The target is a retrotransposon gag domain-containing protein from Austropuccinia psidii MF-1, possibly just one domain of it: MDIQNESLSSEKEALKQLPEPSSWPKFSRTGEYDHMELIDYIYGLFIYVPSISDYWITARLNKAFKGHASIWYTKMKQIHGRRNWPWWKSEIIKEDSKGTWI

Our starting binder is a nanobody: QVQLQESGGGLVQAGGSLRLSCAASGNIAGFLAMGWYRQAPGKEREFVAAITFLGRTYYADSVKGRFTISRDNAKNTVYLQMNSLKPEDTAVYYCASSGNEYWGQGTQVTVSS

We number residues sequentially along each chain, without an antibody numbering scheme. The site is mostly helical. On the target, acidic Glu37 and Asp40 lie alongside Met36, Tyr41, Tyr43, Ile47 and Tyr48, with Pro50 in a loop just beyond. The nanobody meets this surface with its three CDR loops and part of its framework.

All the structures and binding effects here are computed estimates, and none has been tested by experiment. At each step we compare a variant with the reference, the best design so far.

## Step 1: Position 53

We begin in CDR2, with arginine in place of Phe53. The predicted outlook for binding is negative. Phe53 hydrogen-bonds to the target's Asp40 through its backbone, and the variant has no reliable modelled pose. Arginine might seem a natural partner for aspartate, but a backbone bond does not mean the side chain points toward the acid. We keep phenylalanine.

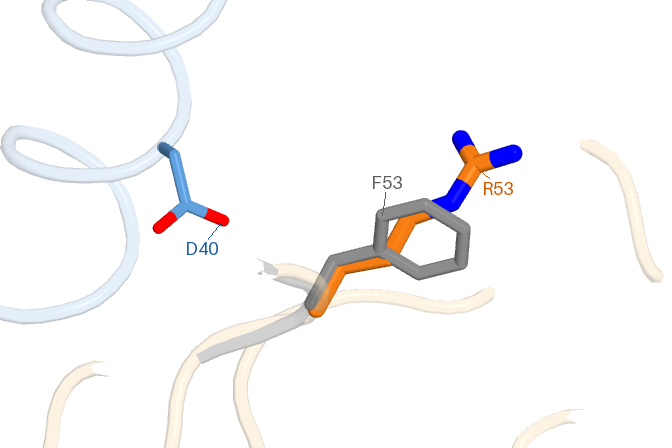
Arginine in place of Phe53, laid onto the earlier pose near Asp40, with the old side chain gray, the new one orange and target residues blue. Only one of the repeated predictions is pictured each time, with dashes for its possible hydrogen bonds; the discussion ignores those that don't recur across predictions.

## Step 2: Position 31

With tryptophan in place of Phe31, in CDR1, predicted binding is level with the reference. Both rings rest against the target's Met36, Ile39, Tyr43 and Lys89. Tryptophan picks up Asp40 but loses Ile93, so the larger ring seems only to trade contacts. Phe31 stays.

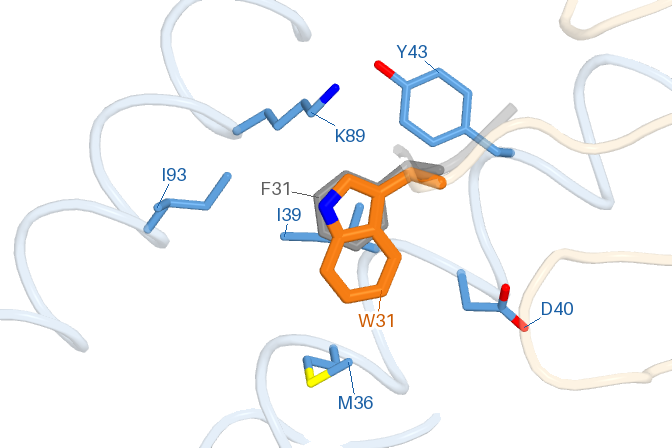
Tryptophan in place of Phe31, with the target's Met36, Ile39, Asp40, Tyr43, Lys89 and Ile93.

## Step 3: Position 33

The form with proline in place of Ala33, also in CDR1, is predicted to perform worse than the reference. Alanine's methyl group sits against the target's Tyr43 and Ile47, while proline leaves the placement uncertain. Its ring adds bulk and constrains the backbone, and either could disturb a close fit. We keep alanine.

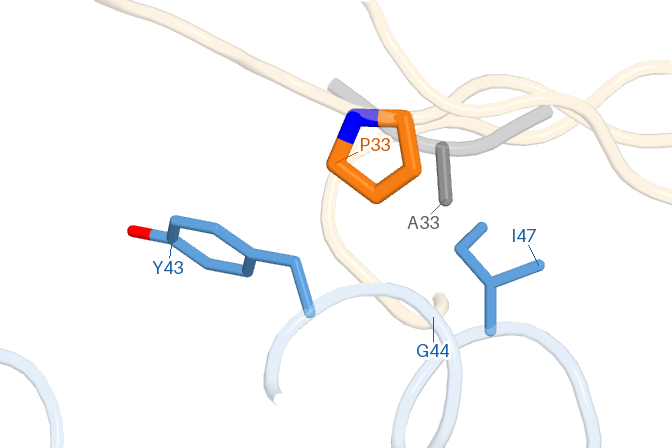
Proline in place of Ala33, beside the target's Tyr43, Gly44 and Ile47.

## Step 4: Position 57

Now take isoleucine in place of Thr57, in CDR2. The binding forecast is favorable, and this becomes the reference. Neither residue makes lasting contact with the target, but next door the binder's Arg56 gains a salt bridge to the target's Asp40. The benefit may be indirect, with isoleucine helping to position its neighbor.

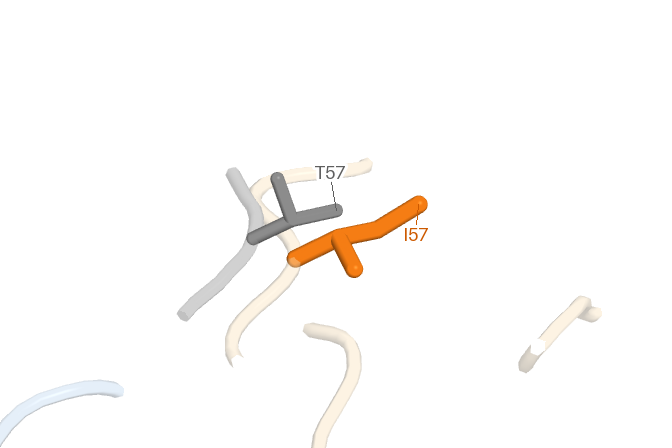
Isoleucine in place of Thr57, with no target residue near enough to draw.

## Step 5: Position 98

For aspartate in place of Ser98, in CDR3, the computed result is a loss in binding relative to the reference. Serine only grazes the target's Tyr43, and the variant finds no dependable pose. A carboxylate is costly to remove from water, and this aromatic patch probably offers little in return. Serine is retained.

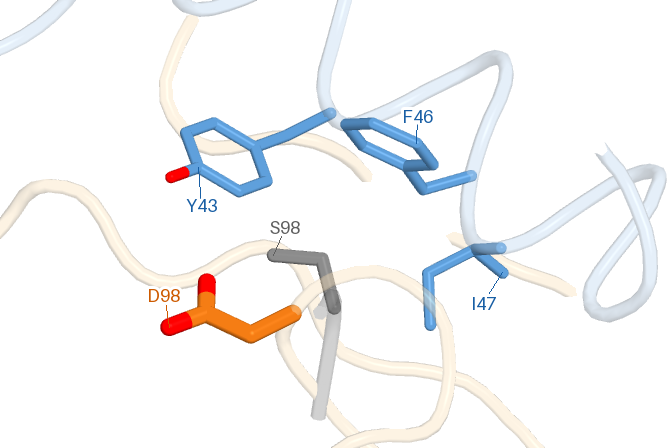
Aspartate in place of Ser98, laid onto the earlier pose near the target's Tyr43, Phe46 and Ile47.

## Step 6: Positions 55 and 56

With tyrosine in place of both Gly55 and Arg56, the nanobody is expected to bind less well than the reference. In this stretch of CDR2, glycine brushes the target's Asp40, while arginine forms the salt bridge and lies against Tyr41. The variant cannot be placed with confidence. Losing the charge could hurt, as could crowding the glycine position, and we cannot separate the two. Both swaps are dropped.

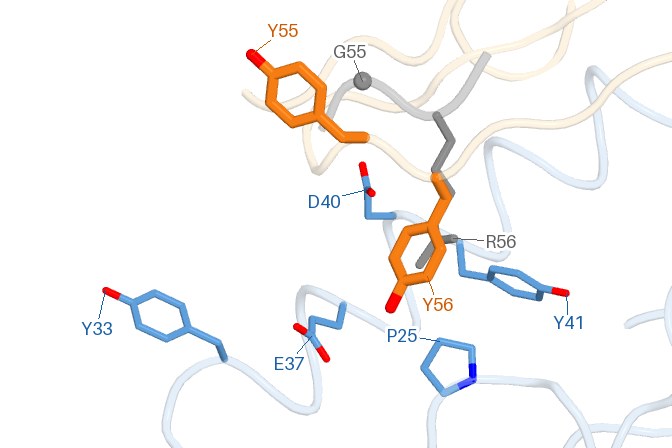
Tyrosines in place of Gly55 and Arg56, near the target's Glu37, Asp40 and Tyr41.

## Step 7: Position 33

Next comes leucine in place of Ala33, and the predicted outlook is strongly negative. Alanine's fit against the target's Tyr43 and Ile47 gives way to an uncertain pose. Leucine suits such hydrophobic neighbors chemically, so the likelier problem is lack of room. Alanine stays.

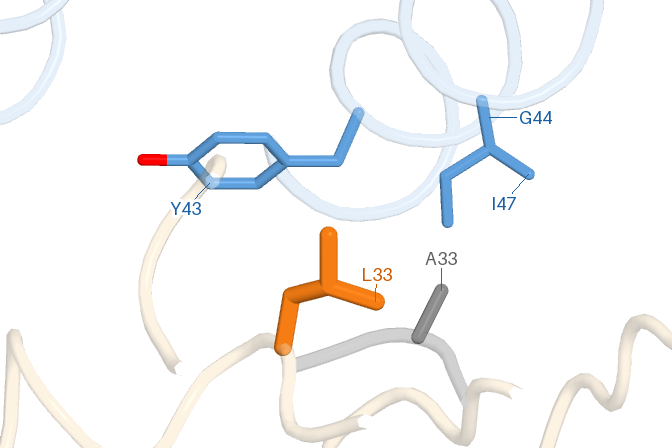
Leucine in place of Ala33, with the target's Tyr43, Gly44 and Ile47.

## Step 8: Position 58

For arginine in place of Tyr58, in CDR2, the prediction is a gain in binding, and we have a new reference. Tyrosine lies against the target's Gly44 and Tyr48. Arginine lies along Ile47 and Tyr48 and hydrogen-bonds to the Tyr48 backbone, as suits a long chain with a polar tip.

The pose shifts too. The binder's Phe47 reaches the target's Pro50, and its Thr52 meets Tyr43 and Ile47. Meanwhile, its Ala33 leaves Ile47, and its Tyr37 loses both Pro50 and a hydrogen bond to the Ile47 backbone. The gain may reflect this whole rearrangement.

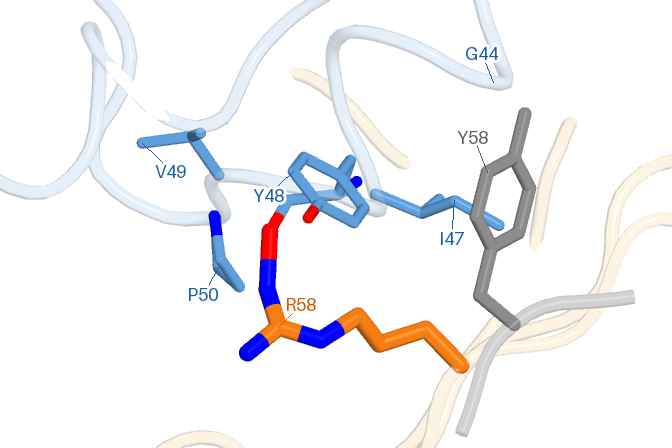
Arginine in place of Tyr58, among the target's Gly44, Ile47, Tyr48 and Pro50.

## Step 9: Positions 52 and 58

The form with serine in place of both Thr52 and Arg58 is predicted to perform far worse than the reference. Threonine hydrogen-bonds to the target's Asp40 and touches Tyr43 and Ile47, while arginine holds Ile47 and Tyr48. With the serines, no trustworthy pose emerges. Shortening both CDR2 side chains plausibly removes too much packing, though we cannot apportion the loss. Neither swap is kept.

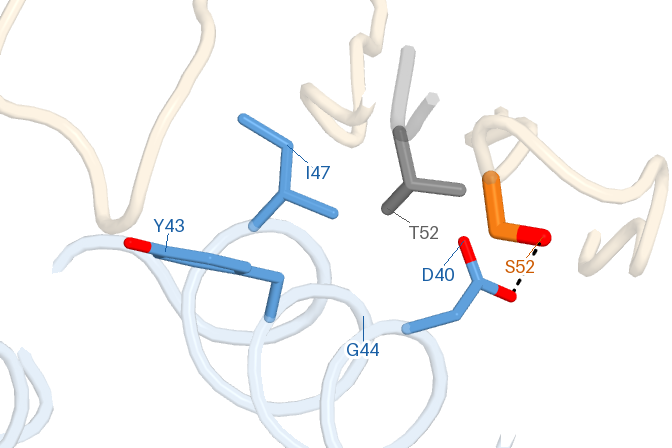
Serine in place of Thr52, with the target's Asp40, Tyr43, Gly44 and Ile47.

## Step 10: Position 32

Consider glycine in place of Leu32, in CDR1. The modelled outlook for binding is positive, and this becomes the reference. Both residues merely skim the target's Tyr43 and Lys89, and elsewhere the binder's Glu101 loses contact with the target's Pro86. The contacts do not explain the gain, although glycine may let the loop settle more easily.

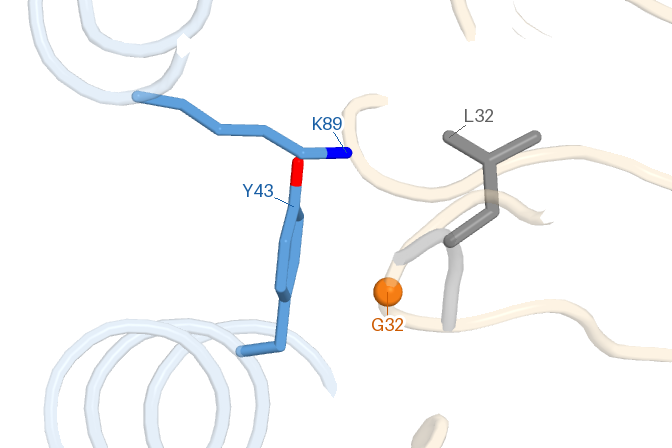
Glycine in place of Leu32, near the target's Tyr43 and Lys89.

## Step 11: Position 33

With valine in place of Ala33, the computed result is a large loss in binding. Alanine now rests on the target's Tyr43, and valine leaves the pose unresolved. Proline, leucine and valine are all bigger than alanine and all fall short, which suggests a tight space. We keep alanine.

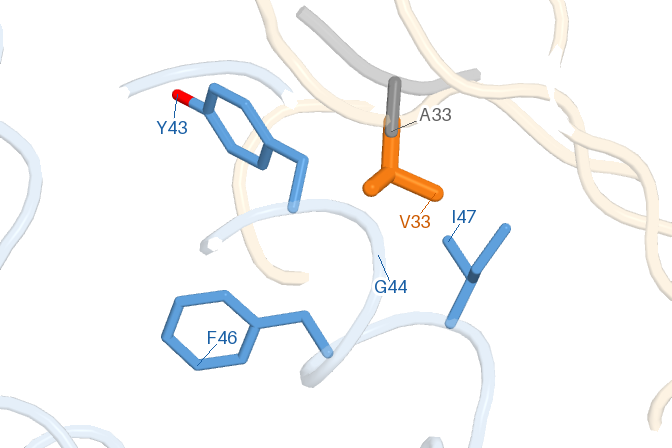
Valine in place of Ala33, laid onto the earlier pose by the target's Tyr43, Gly44, Phe46 and Ile47.

## Step 12: Position 30

The form with serine in place of Gly30, in CDR1, is predicted to bind about as well as the reference. Glycine has no persistent contact here, whereas serine touches the target's Ile93 and makes a backbone hydrogen bond to Lys89. These additions apparently count for little, and glycine stays.

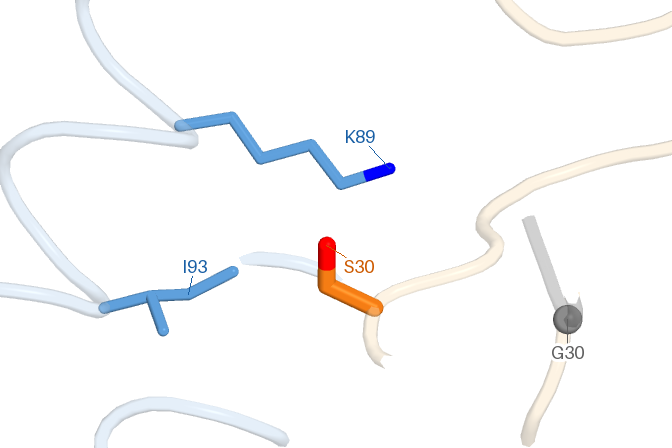
Serine in place of Gly30, with the old binder laid onto the new pose near the target's Lys89 and Ile93.

## Step 13: Positions 58 and 98

Now we put lysine in place of both Arg58 and Ser98. The binding forecast is positive, and both swaps enter the reference. In CDR2, Lys58 keeps the target's Ile47 and Tyr48 but gives up arginine's contact with Pro50 and its hydrogen bond to the Tyr48 backbone. In CDR3, Lys98 lies against Tyr43 and Phe46, where serine just reaches Tyr43. A long, positively charged chain can suit aromatic rings, but since the swaps come together, neither can claim the gain alone.

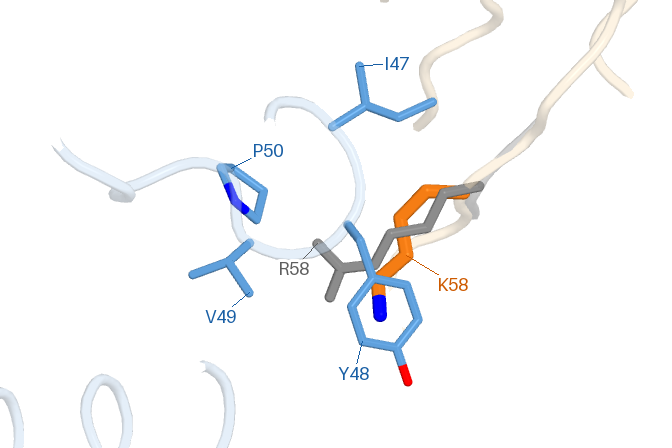
Lysine in place of Arg58, with the target's Ile47, Tyr48, Val49 and Pro50.

## Step 14: Positions 50 and 51

For isoleucine in place of Ala50 together with tyrosine in place of Ile51, predicted binding falls far below the reference. Both sit in CDR2, where Ala50 presses on the target's Ile47 and Ile51 hardly reaches it. The variant has no convincing pose. Added bulk may crowd the interface or distort the loop, and either swap could be responsible. Both are discarded.

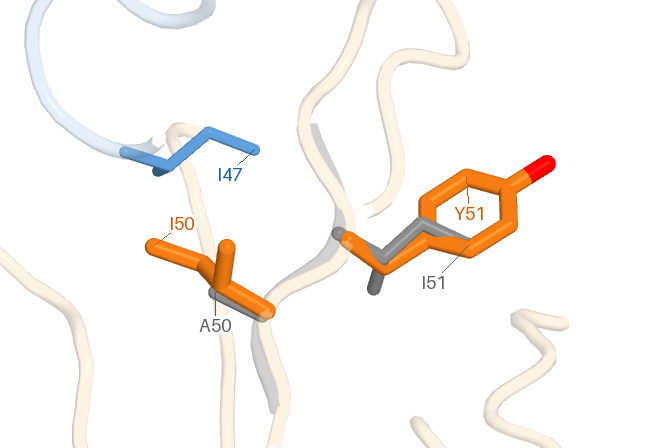
Isoleucine in place of Ala50 and tyrosine in place of Ile51, laid onto the earlier pose beside the target's Ile47.

## Step 15: Position 99

With phenylalanine in place of Gly99, in CDR3, the nanobody is expected to perform on a par with the reference. Glycine makes no regular contact, while the new ring meets the target's Tyr43, Phe46, Asp54 and Trp85. Perhaps covering the acid or losing glycine's flexibility offsets the aromatic packing. Glycine remains.

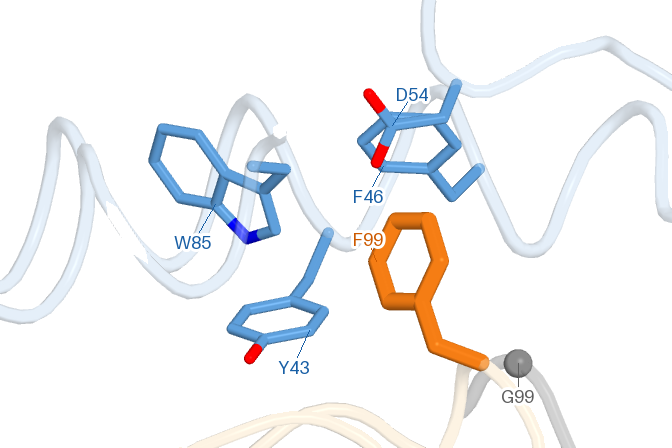
Phenylalanine in place of Gly99, among the target's Tyr43, Phe46, Asp54 and Trp85.

## Step 16: Position 54

Take threonine in place of Leu54, in CDR2. The predicted outlook for binding is sharply negative. Leucine covers the target's Glu37 and Asp40 and makes a backbone hydrogen bond to Asp40. Threonine keeps its hold on Asp40 and adds another hydrogen bond there, but loses Glu37, and the nanobody sits differently. Leucine's nonpolar reach seems to matter more than the extra bond, so it stays.

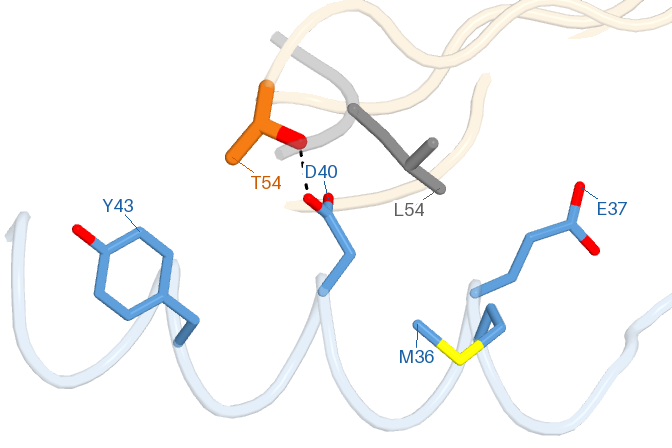
Threonine in place of Leu54, with the target's Met36, Glu37, Asp40 and Tyr43.

The best design overall is therefore the one from step 13, carrying Gly32, Ile57, Lys58 and Lys98: QVQLQESGGGLVQAGGSLRLSCAASGNIAGFGAMGWYRQAPGKEREFVAAITFLGRIKYADSVKGRFTISRDNAKNTVYLQMNSLKPEDTAVYYCASKGNEYWGQGTQVTVSS

It is predicted to bind far better than the starting nanobody, with moderate confidence in the modelled interface.

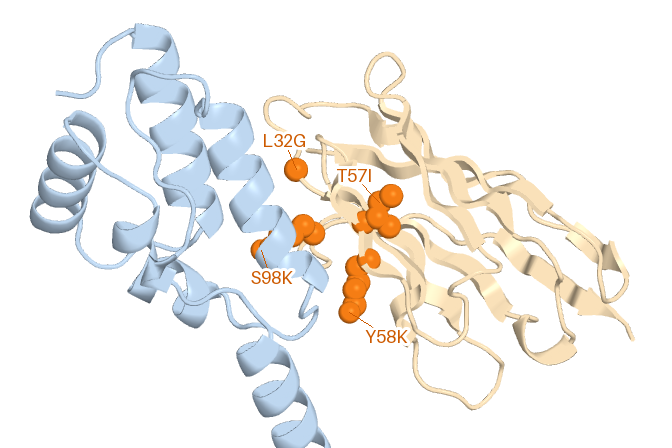
The whole final complex, with the target pale blue, the binder pale orange and side chains that differ from the start as orange spheres.

So what does this target want? The predictions favor a CDR2 gathered around the target's Asp40, with hydrogen bonds from Thr52 and the backbones of Phe53 and Leu54, and a salt bridge from Arg56. Hydrophobic side chains suit binder positions 53 and 54, which meet the target's Met36 and Glu37 respectively.

Against the target's Tyr43 and Ile47, the models favor small residues, namely the binder's Ala33 and Ala50, though the evidence is cleaner at 33. They favor a long, positive side chain at binder position 58, along Ile47 and Tyr48, and, as part of a paired swap, lysine at 98 against Tyr43 and Phe46. At the edges, the binder's Phe47 meets the target's Pro50, and its Gly30 backbone now bonds to Lys89. Isoleucine at 57 and glycine at 32 appear to help indirectly.

The predictions argue against extra bulk at binder position 33, arginine at 53, threonine at 54 and aspartate at 98, and against the paired swaps that enlarge 50 and 51, shorten 52 and 58, or put tyrosines at 55 and 56. Adding contacts at 30 or 99 brings no clear predicted benefit, so they favor preserving the close fit around the target's Asp40, Tyr43 and Ile47 over simply covering more surface.